# Side-chain replacements in a nanobody directed at a CobW domain protein

The target was a cobalamin synthesis CobW domain protein from Actinomycetes.

Target sequence: MHTGQAEQGGQGGHVHADSVTVRAAGPVDAAALVDLLEDPPPSAYRIKGVVAVDAGRGARPYVVNVVGRQVHIATGPEGVEPGLVAIGTSLDKAAVRARLEGALRPARGRSTRDGVRRLVQHKRLSV

Starting nanobody, numbered sequentially along the chain: EVQLVESGGGLVQPGGSLRLSCAASGRTFSINSVGWFRQAPGQEREFVALILWSSGRTDYSDSAKGRFTISRDNAKNTVYLQMNSLKPEDTGVYFCAADKLDLDAFSYWGQGTQVTVSS

In silico complex, binder last:
């Protein structure tokens, strides 16, 4: 019998990964998103999710994947719950959550030209 | 609703090679990525390699880079881990896992296949 919940991957030798999830409330700032993807938390071997960004033609969903230090961005499907998941071993959950929350900062209108350029370049390089 | 079955494990001498298979079945169209993980007794599970299902992009842990290659066969819905130059420290149970485009970590896990590297 037990009533405490061990977080995935938090209590000794496990098959499961440790993770932190943050939902997006709406379209996010491209630069904030890309800042995270280019400099992910060191203990996270994976970040994934679907996030809406307005790159100039209205908000559109993007699938993001960070594997190790490689950033992969593609046009995403509609109807997926927006947000990010960081996956790793022995994550500092509070610190990782703060990083994800910063990346998912709601946009105050269109993203900056520089942020959009960086996002689009990652998408082009993710062929 | 996705099932994963690993195979190809076994006993091999140091310097040898093995190829692990991860056969996926069920709603495989929903898979976003497949990864390989390993766990030695008394150790935490360790990431080994990942492949993005649709694009085929791959990445590896530092210990795997240069020796292991993850790949997939679209016709067979199967992901492979080619392991070369095996060392005793590669010994462990190897699991494949798959995730979806959702806010959960890896949702599907195989039962694992044992790899033992020793003389």
């Amino acid at each position: 019998m037990h009533t405490g919940q061990a977080e995935q991957g938090g209590q000794g030798g496990h098959v499961h990964a440790d993770s932190v999830t943050v939902r997006a409330a709406g379209p996010v700032d491209a630069a904030a998103l890309v800042d995270l993807l280019e400099d992910p938390p060191p203990s996270a071997y994976r970040i994934k999710g679907v996030v809406a960004v307005d790159a100039g033609r209205g908000a559109r969903p993007y699938v993001v994947n960070v594997v190790g230090r490689q950033v992969h961005i593609a046009t995403g499907p509609e109807g997926v719950e927006p947000g990010l998941v960081a996956i790793g071993t022995s994550l500092d959950k509070a610190a990782v959550r703060a990083r994800l929350e910063g990346a998912l900062r709601p946009a105050r209108g269109r993203s900056t030209r520089d942020g959009v350029r960086r996002l689009v370049q990652h998408k082009r390089l993710s062929v | 609703e996705v099932q994963l079955v690993e195979s190809g494990g076994g006993l091999v001498q140091p310097g040898g090679s093995l190829r692990l298979s991860c056969a996926a079945s069920g709603r495989t169209f929903s898979i976003n990525s497949v990864g390989w993980f390993r766990q030695a007794p008394g150790q935490e599970r360790e990431f080994v390699a990942l492949i993005l299902w649709s694009s085929g992009r791959t990445d590896y842990s530092d210990s795997a880079k240069g020796r292991f290659t993850i790949s997939r066969d679209n016709a067979k819905n199967t992901v492979y881990l080619q392991m070369n130059s095996l060392k005793p420290e590669d010994t462990g149970v190897y699991f494949c896992a798959a995730d979806k485009l959702d806010l959960d970590a890896f949702s599907y896990w195989g039962q694992g296949t044992q790899v033992t590297v020793s003389s």

All structures and binding outcomes described here were predicted by computation, and none was measured in an assay.

## CDR3 and CDR2 against the target's strands

The predicted effect of L103I, in CDR3, was weaker binding than in the starting design. Binder Leu103 had formed a backbone hydrogen bond to target Thr21 and lain against Thr21, Arg23, Glu81, Gly83, Leu84 and Val85. Isoleucine kept the bond but lost Leu84 and Val85, suggesting that a side chain branched close to the backbone fitted this surface less well.

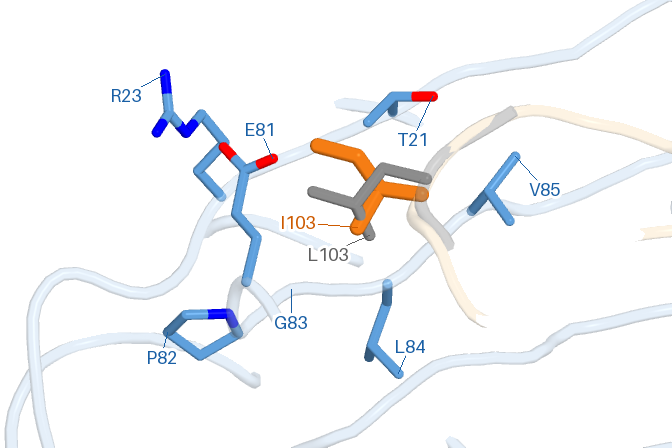
L103I beside target Thr21, Arg23 and Glu81 to Val85, with the old side chain in gray, the new one in orange and target residues in blue. Here and below, any dashes link polar atoms that lie close in one sampled model; only those that persist from model to model count as bonds in the text.

For D99L, also in CDR3, the predicted outcome was a large loss of affinity. Binder Asp99 had formed salt bridges with target Arg46 and Lys48. Leucine offered these positive residues no counter-charge, and the complex could no longer be modelled with confidence.

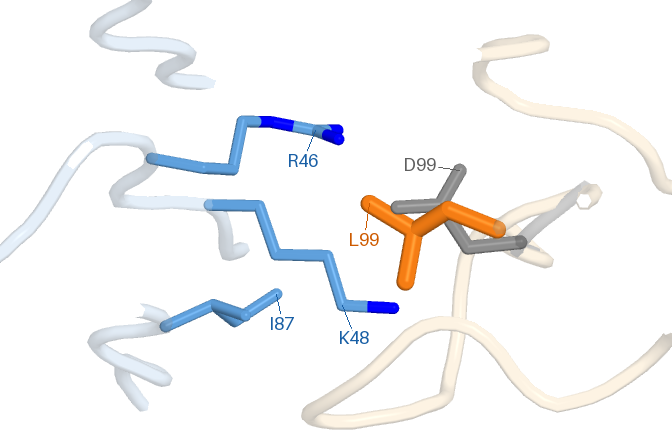
D99L laid onto the earlier design's pose, with target Arg46, Lys48 and Ile87.

Following S55G and R57P in CDR2 and D102T in CDR3, the complex showed improved predicted binding, and this became the best design so far. Binder Ser55 had hydrogen-bonded to target His72, whereas glycine made no lasting contact. Binder Arg57 had bonded to target Gln70 and the Leu125 backbone, while proline rested against Val67 and His72. Binder Thr102 kept the backbone bond to target Lys48 but gave up aspartate's salt bridge. The pose shifted, and no single replacement could be credited, but these polar side-chain contacts appeared dispensable.

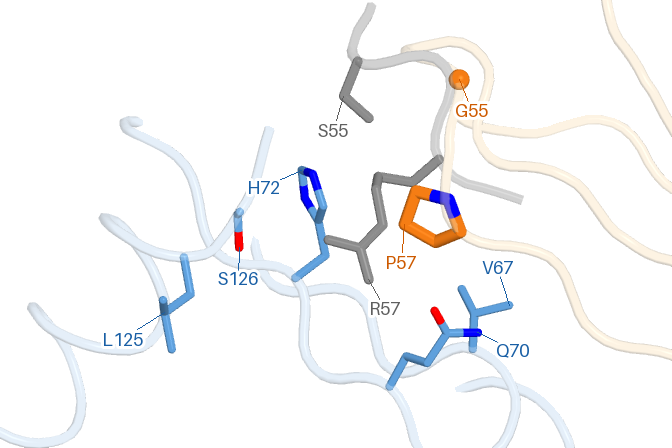
R57P and S55G near target Val67, Gln70, His72 and Leu125.

The expected effect of D99N was much weaker binding, and it was not retained. Asparagine resembles aspartate in shape but is neutral, and it only grazed target Arg46, Lys48 and Ile87. The disappearance of both salt bridges pointed to a need for negative charge at binder position 99.

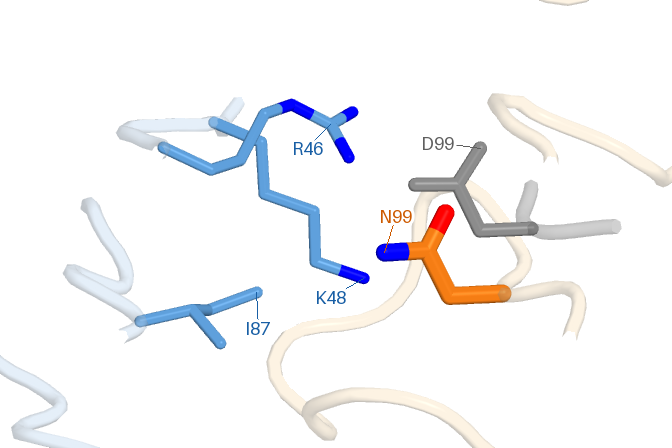
D99N with target Arg46, Lys48 and Ile87.

## The surfaces around target Ile87 and Val67

For F106L, in CDR3, the predicted outcome was a loss of affinity against the best design so far. Binder Phe106 had leaned on target Ile87, whereas leucine found no consistent partner. Neighbouring Ala105 also lost a backbone hydrogen bond to target Lys48. These changes accompanied the decline without establishing its cause.

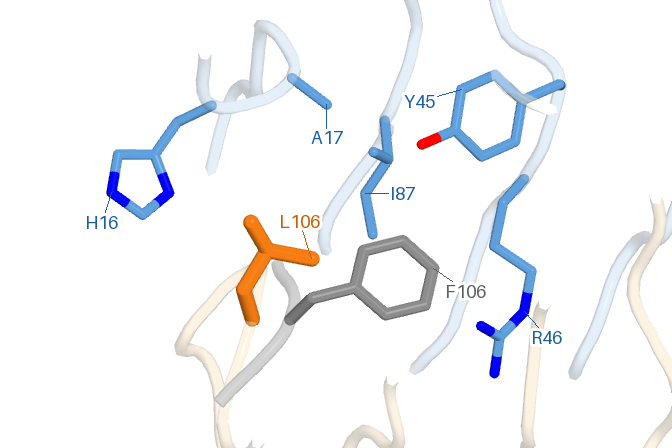
F106L near target Tyr45, Arg46 and Ile87.

Following L50H in CDR2 and A105N in CDR3, the modelled complex showed severely impaired binding, and both were discarded. Binder His50 kept leucine's contacts with target Arg46 and Val67 and added a hydrogen bond to Arg46. Binder Asn105 still touched target Ile87 but lacked alanine's backbone bond to Lys48, and the pose moved. Polar groups may have been costly at these nonpolar contacts, although the two effects could not be separated.

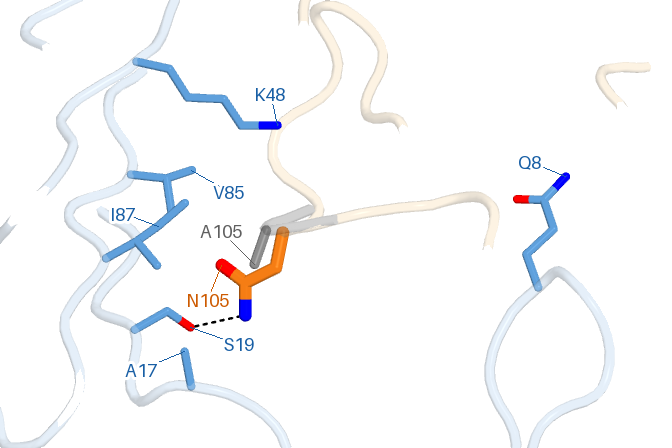
A105N among target Ser19, Lys48, Val85 and Ile87.

The likely effect of S33G in CDR1, combined with L52F and D59E in CDR2, was much weaker predicted binding, so the best design so far stood. Binder Gly33 lost serine's hydrogen bond to target Arg46. Binder Phe52 met target Asn65 and His72 but, unlike leucine, missed Val67. Binder Glu59 stayed against target Val67 and Gly68 without aspartate's bond to the Gly68 backbone. The pose shifted, and this design alone could not apportion the loss.

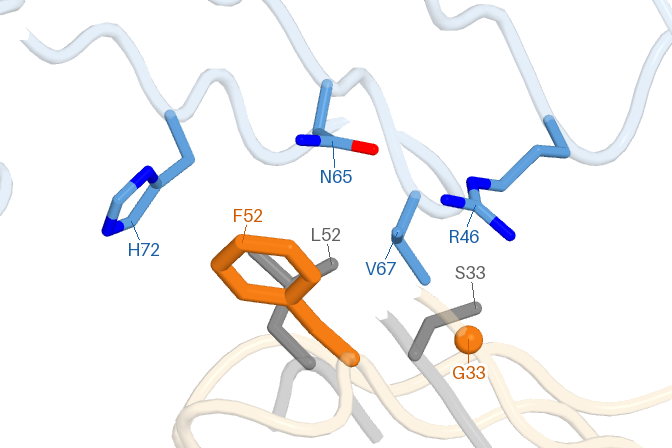
L52F and S33G with target Arg46, Asn65, Val67 and His72.

For A105D, the predicted outcome was a loss of affinity, and alanine was kept. Binder Ala105 had sat against target Ile87 with its backbone bonded to Lys48; in a shifted pose, aspartate scarcely reached either. A carboxylate was probably ill suited to lie beside isoleucine, even with a lysine nearby.

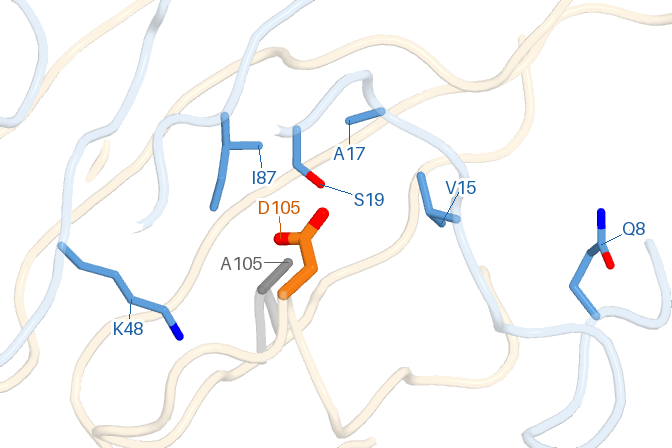
A105D near target Ser19, Lys48 and Ile87.

Following S33G and F106I, the complex showed improved predicted binding, and the pair entered the best design so far. Binder Gly33 again gave up the hydrogen bond to target Arg46, and Ile106 lost phenylalanine's contact with target Ile87. The contacts did not explain the gain, nor could it be assigned to either replacement. Since Leu106 had also left Ile87, that lost contact alone was unlikely to account for the earlier decline.

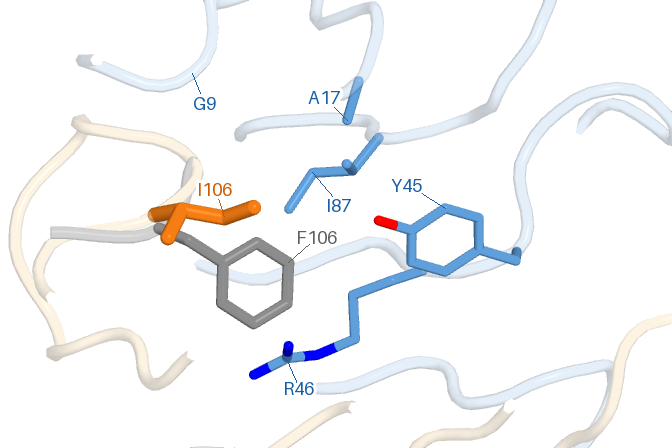
F106I near target Tyr45, Arg46 and Ile87.

## Binder positions facing target Arg46, Lys48 and Val67

The computed effect of D59N, D99E and L103V together was much weaker binding, and none was carried forward. Binder Asn59 exchanged a hydrogen bond to the target's Gly68 backbone for one to the Tyr45 backbone. Binder Glu99 preserved both salt bridges, while Val103 lost target Arg23, Glu81 and Val85 and gained Leu84. The smaller footprint at position 103 recalled L103I, though any of the three could have contributed.

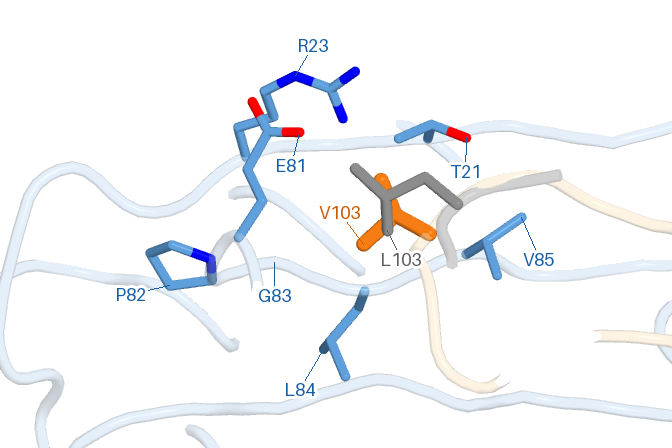
L103V beside target Thr21, Arg23 and Glu81 to Val85.

For L52F alone, the predicted outcome was a large loss of affinity, and it was set aside. Binder Leu52 had nestled among target Asn65, Val67 and His72; with phenylalanine, no reliable binding arrangement emerged. The ring was probably too bulky for this site, which could also explain the earlier combination containing it.

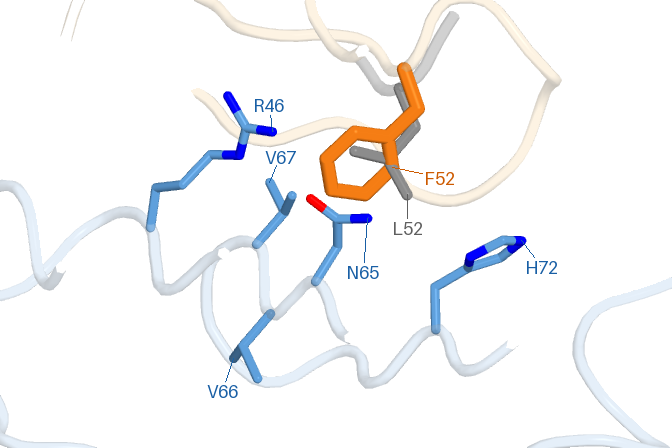
L52F with target Asn65, Val67 and His72.

Following T58S in CDR2 with D99E and A105P, the modelled complex showed severely impaired binding, leaving the best design so far unchanged. Binder Ser58 kept threonine's backbone bond to target Gln70. In an altered pose, binder Glu99 paired with target Arg46 but not Lys48, and Pro105 touched Ser19 instead of Ile87. Glutamate's extra length or proline's rigidity may have disturbed CDR3.

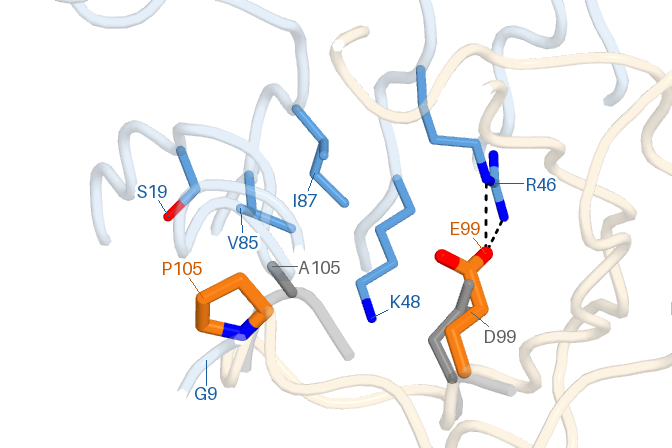
A105P and D99E with target Ser19, Arg46, Lys48 and Ile87.

The predicted effect of D59I with D99W was much weaker binding, and neither was adopted. As the pose shifted, binder Ile59 left target Val67 and Gly68 for Gln70 and His72. Binder Trp99 lay against target Arg46 but formed no salt bridge. Given the single replacements at position 99, the missing charge was a plausible cause.

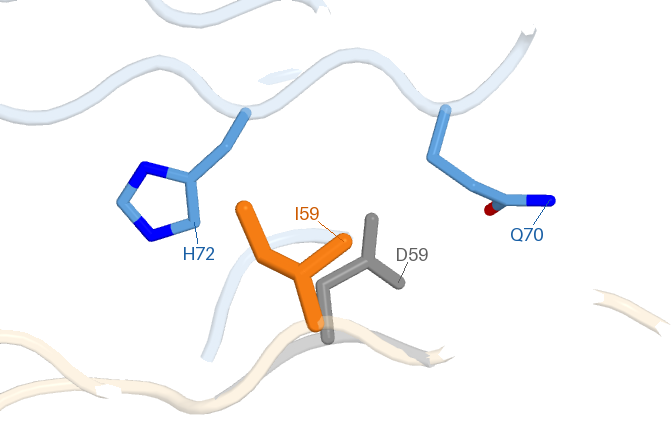
D59I with target Gln70 and His72, the old binder laid onto the new pose.

## The patches at target Val63 and His72

For L101F, in CDR3, the predicted outcome was a gain of affinity, making this the best design so far. Binder Leu101 had touched target Val50, Val63 and Pro77, and phenylalanine retained the latter two. Elsewhere, binder framework residue Glu44 gained a hydrogen bond to target His16, while binder Leu103 lost its bond to Thr21 and its contact with Arg23. A flat ring may have suited the valine and proline surface, although the contacts gave no clear explanation.

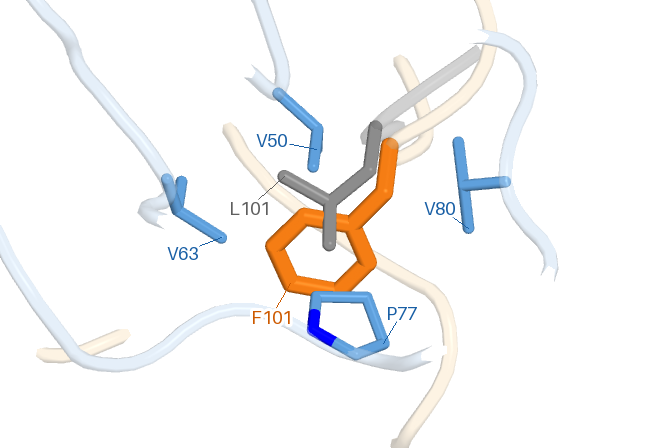
L101F with target Val50, Val63, Pro77 and Val80.

Following S54E, P57V and D59E in CDR2, the complex showed essentially unchanged predicted binding, and they were not retained. Binder Glu54, like serine, only brushed target His72, and Val57 reproduced proline's contacts with target Val67, Gln70 and His72. Binder Glu59 again lost the bond to the target's Gly68 backbone, which therefore seemed inessential in this combination.

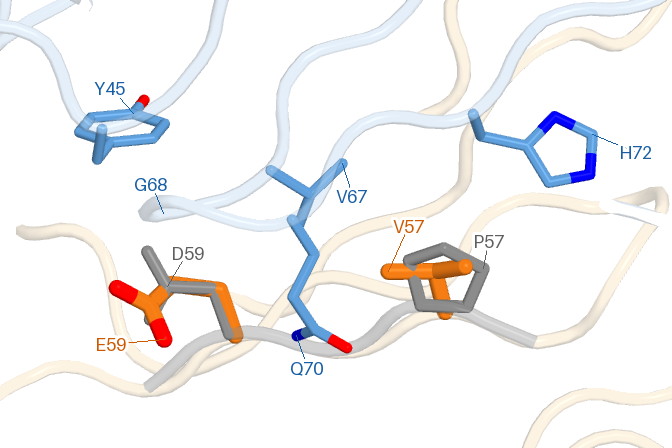
P57V and D59E with target Val67, Gly68, Gln70 and His72.

## What the target wants from a binder

The best design overall carried S33G, S55G, R57P, L101F, D102T and F106I, and was predicted to bind far better than the starting nanobody.

Final sequence: EVQLVESGGGLVQPGGSLRLSCAASGRTFSINGVGWFRQAPGQEREFVALILWSGGPTDYSDSAKGRFTISRDNAKNTVYLQMNSLKPEDTGVYFCAADKFTLDAISYWGQGTQVTVSS

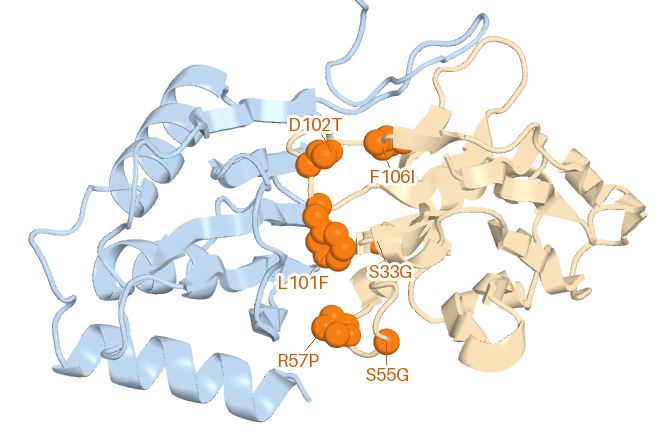
The final complex, with the target in pale blue, the binder in pale orange and side chains differing from the start as orange spheres.

The predictions favored aspartate at binder position 99, paired with target Arg46 and Lys48, with the backbone of binder residues 100, 102 and 104 also bonding to Lys48. Around this centre they favored nonpolar side chains of particular shapes: phenylalanine at 101 on target Val63 and Pro77, leucine at 103 between Thr21 and Val85, and alanine at 105 against Ile87. In CDR2, the preferred designs placed leucines at 50 and 52 and proline or valine at 57 around target Val67, with an acidic residue at 59.

The predictions argued against neutral residues at 99, phenylalanine at 52, isoleucine at 103, aspartate at 105 and leucine at 106. Glutamate at 99, histidine at 50, valine at 103 and asparagine or proline at 105 were disfavored less certainly, having appeared only in combinations.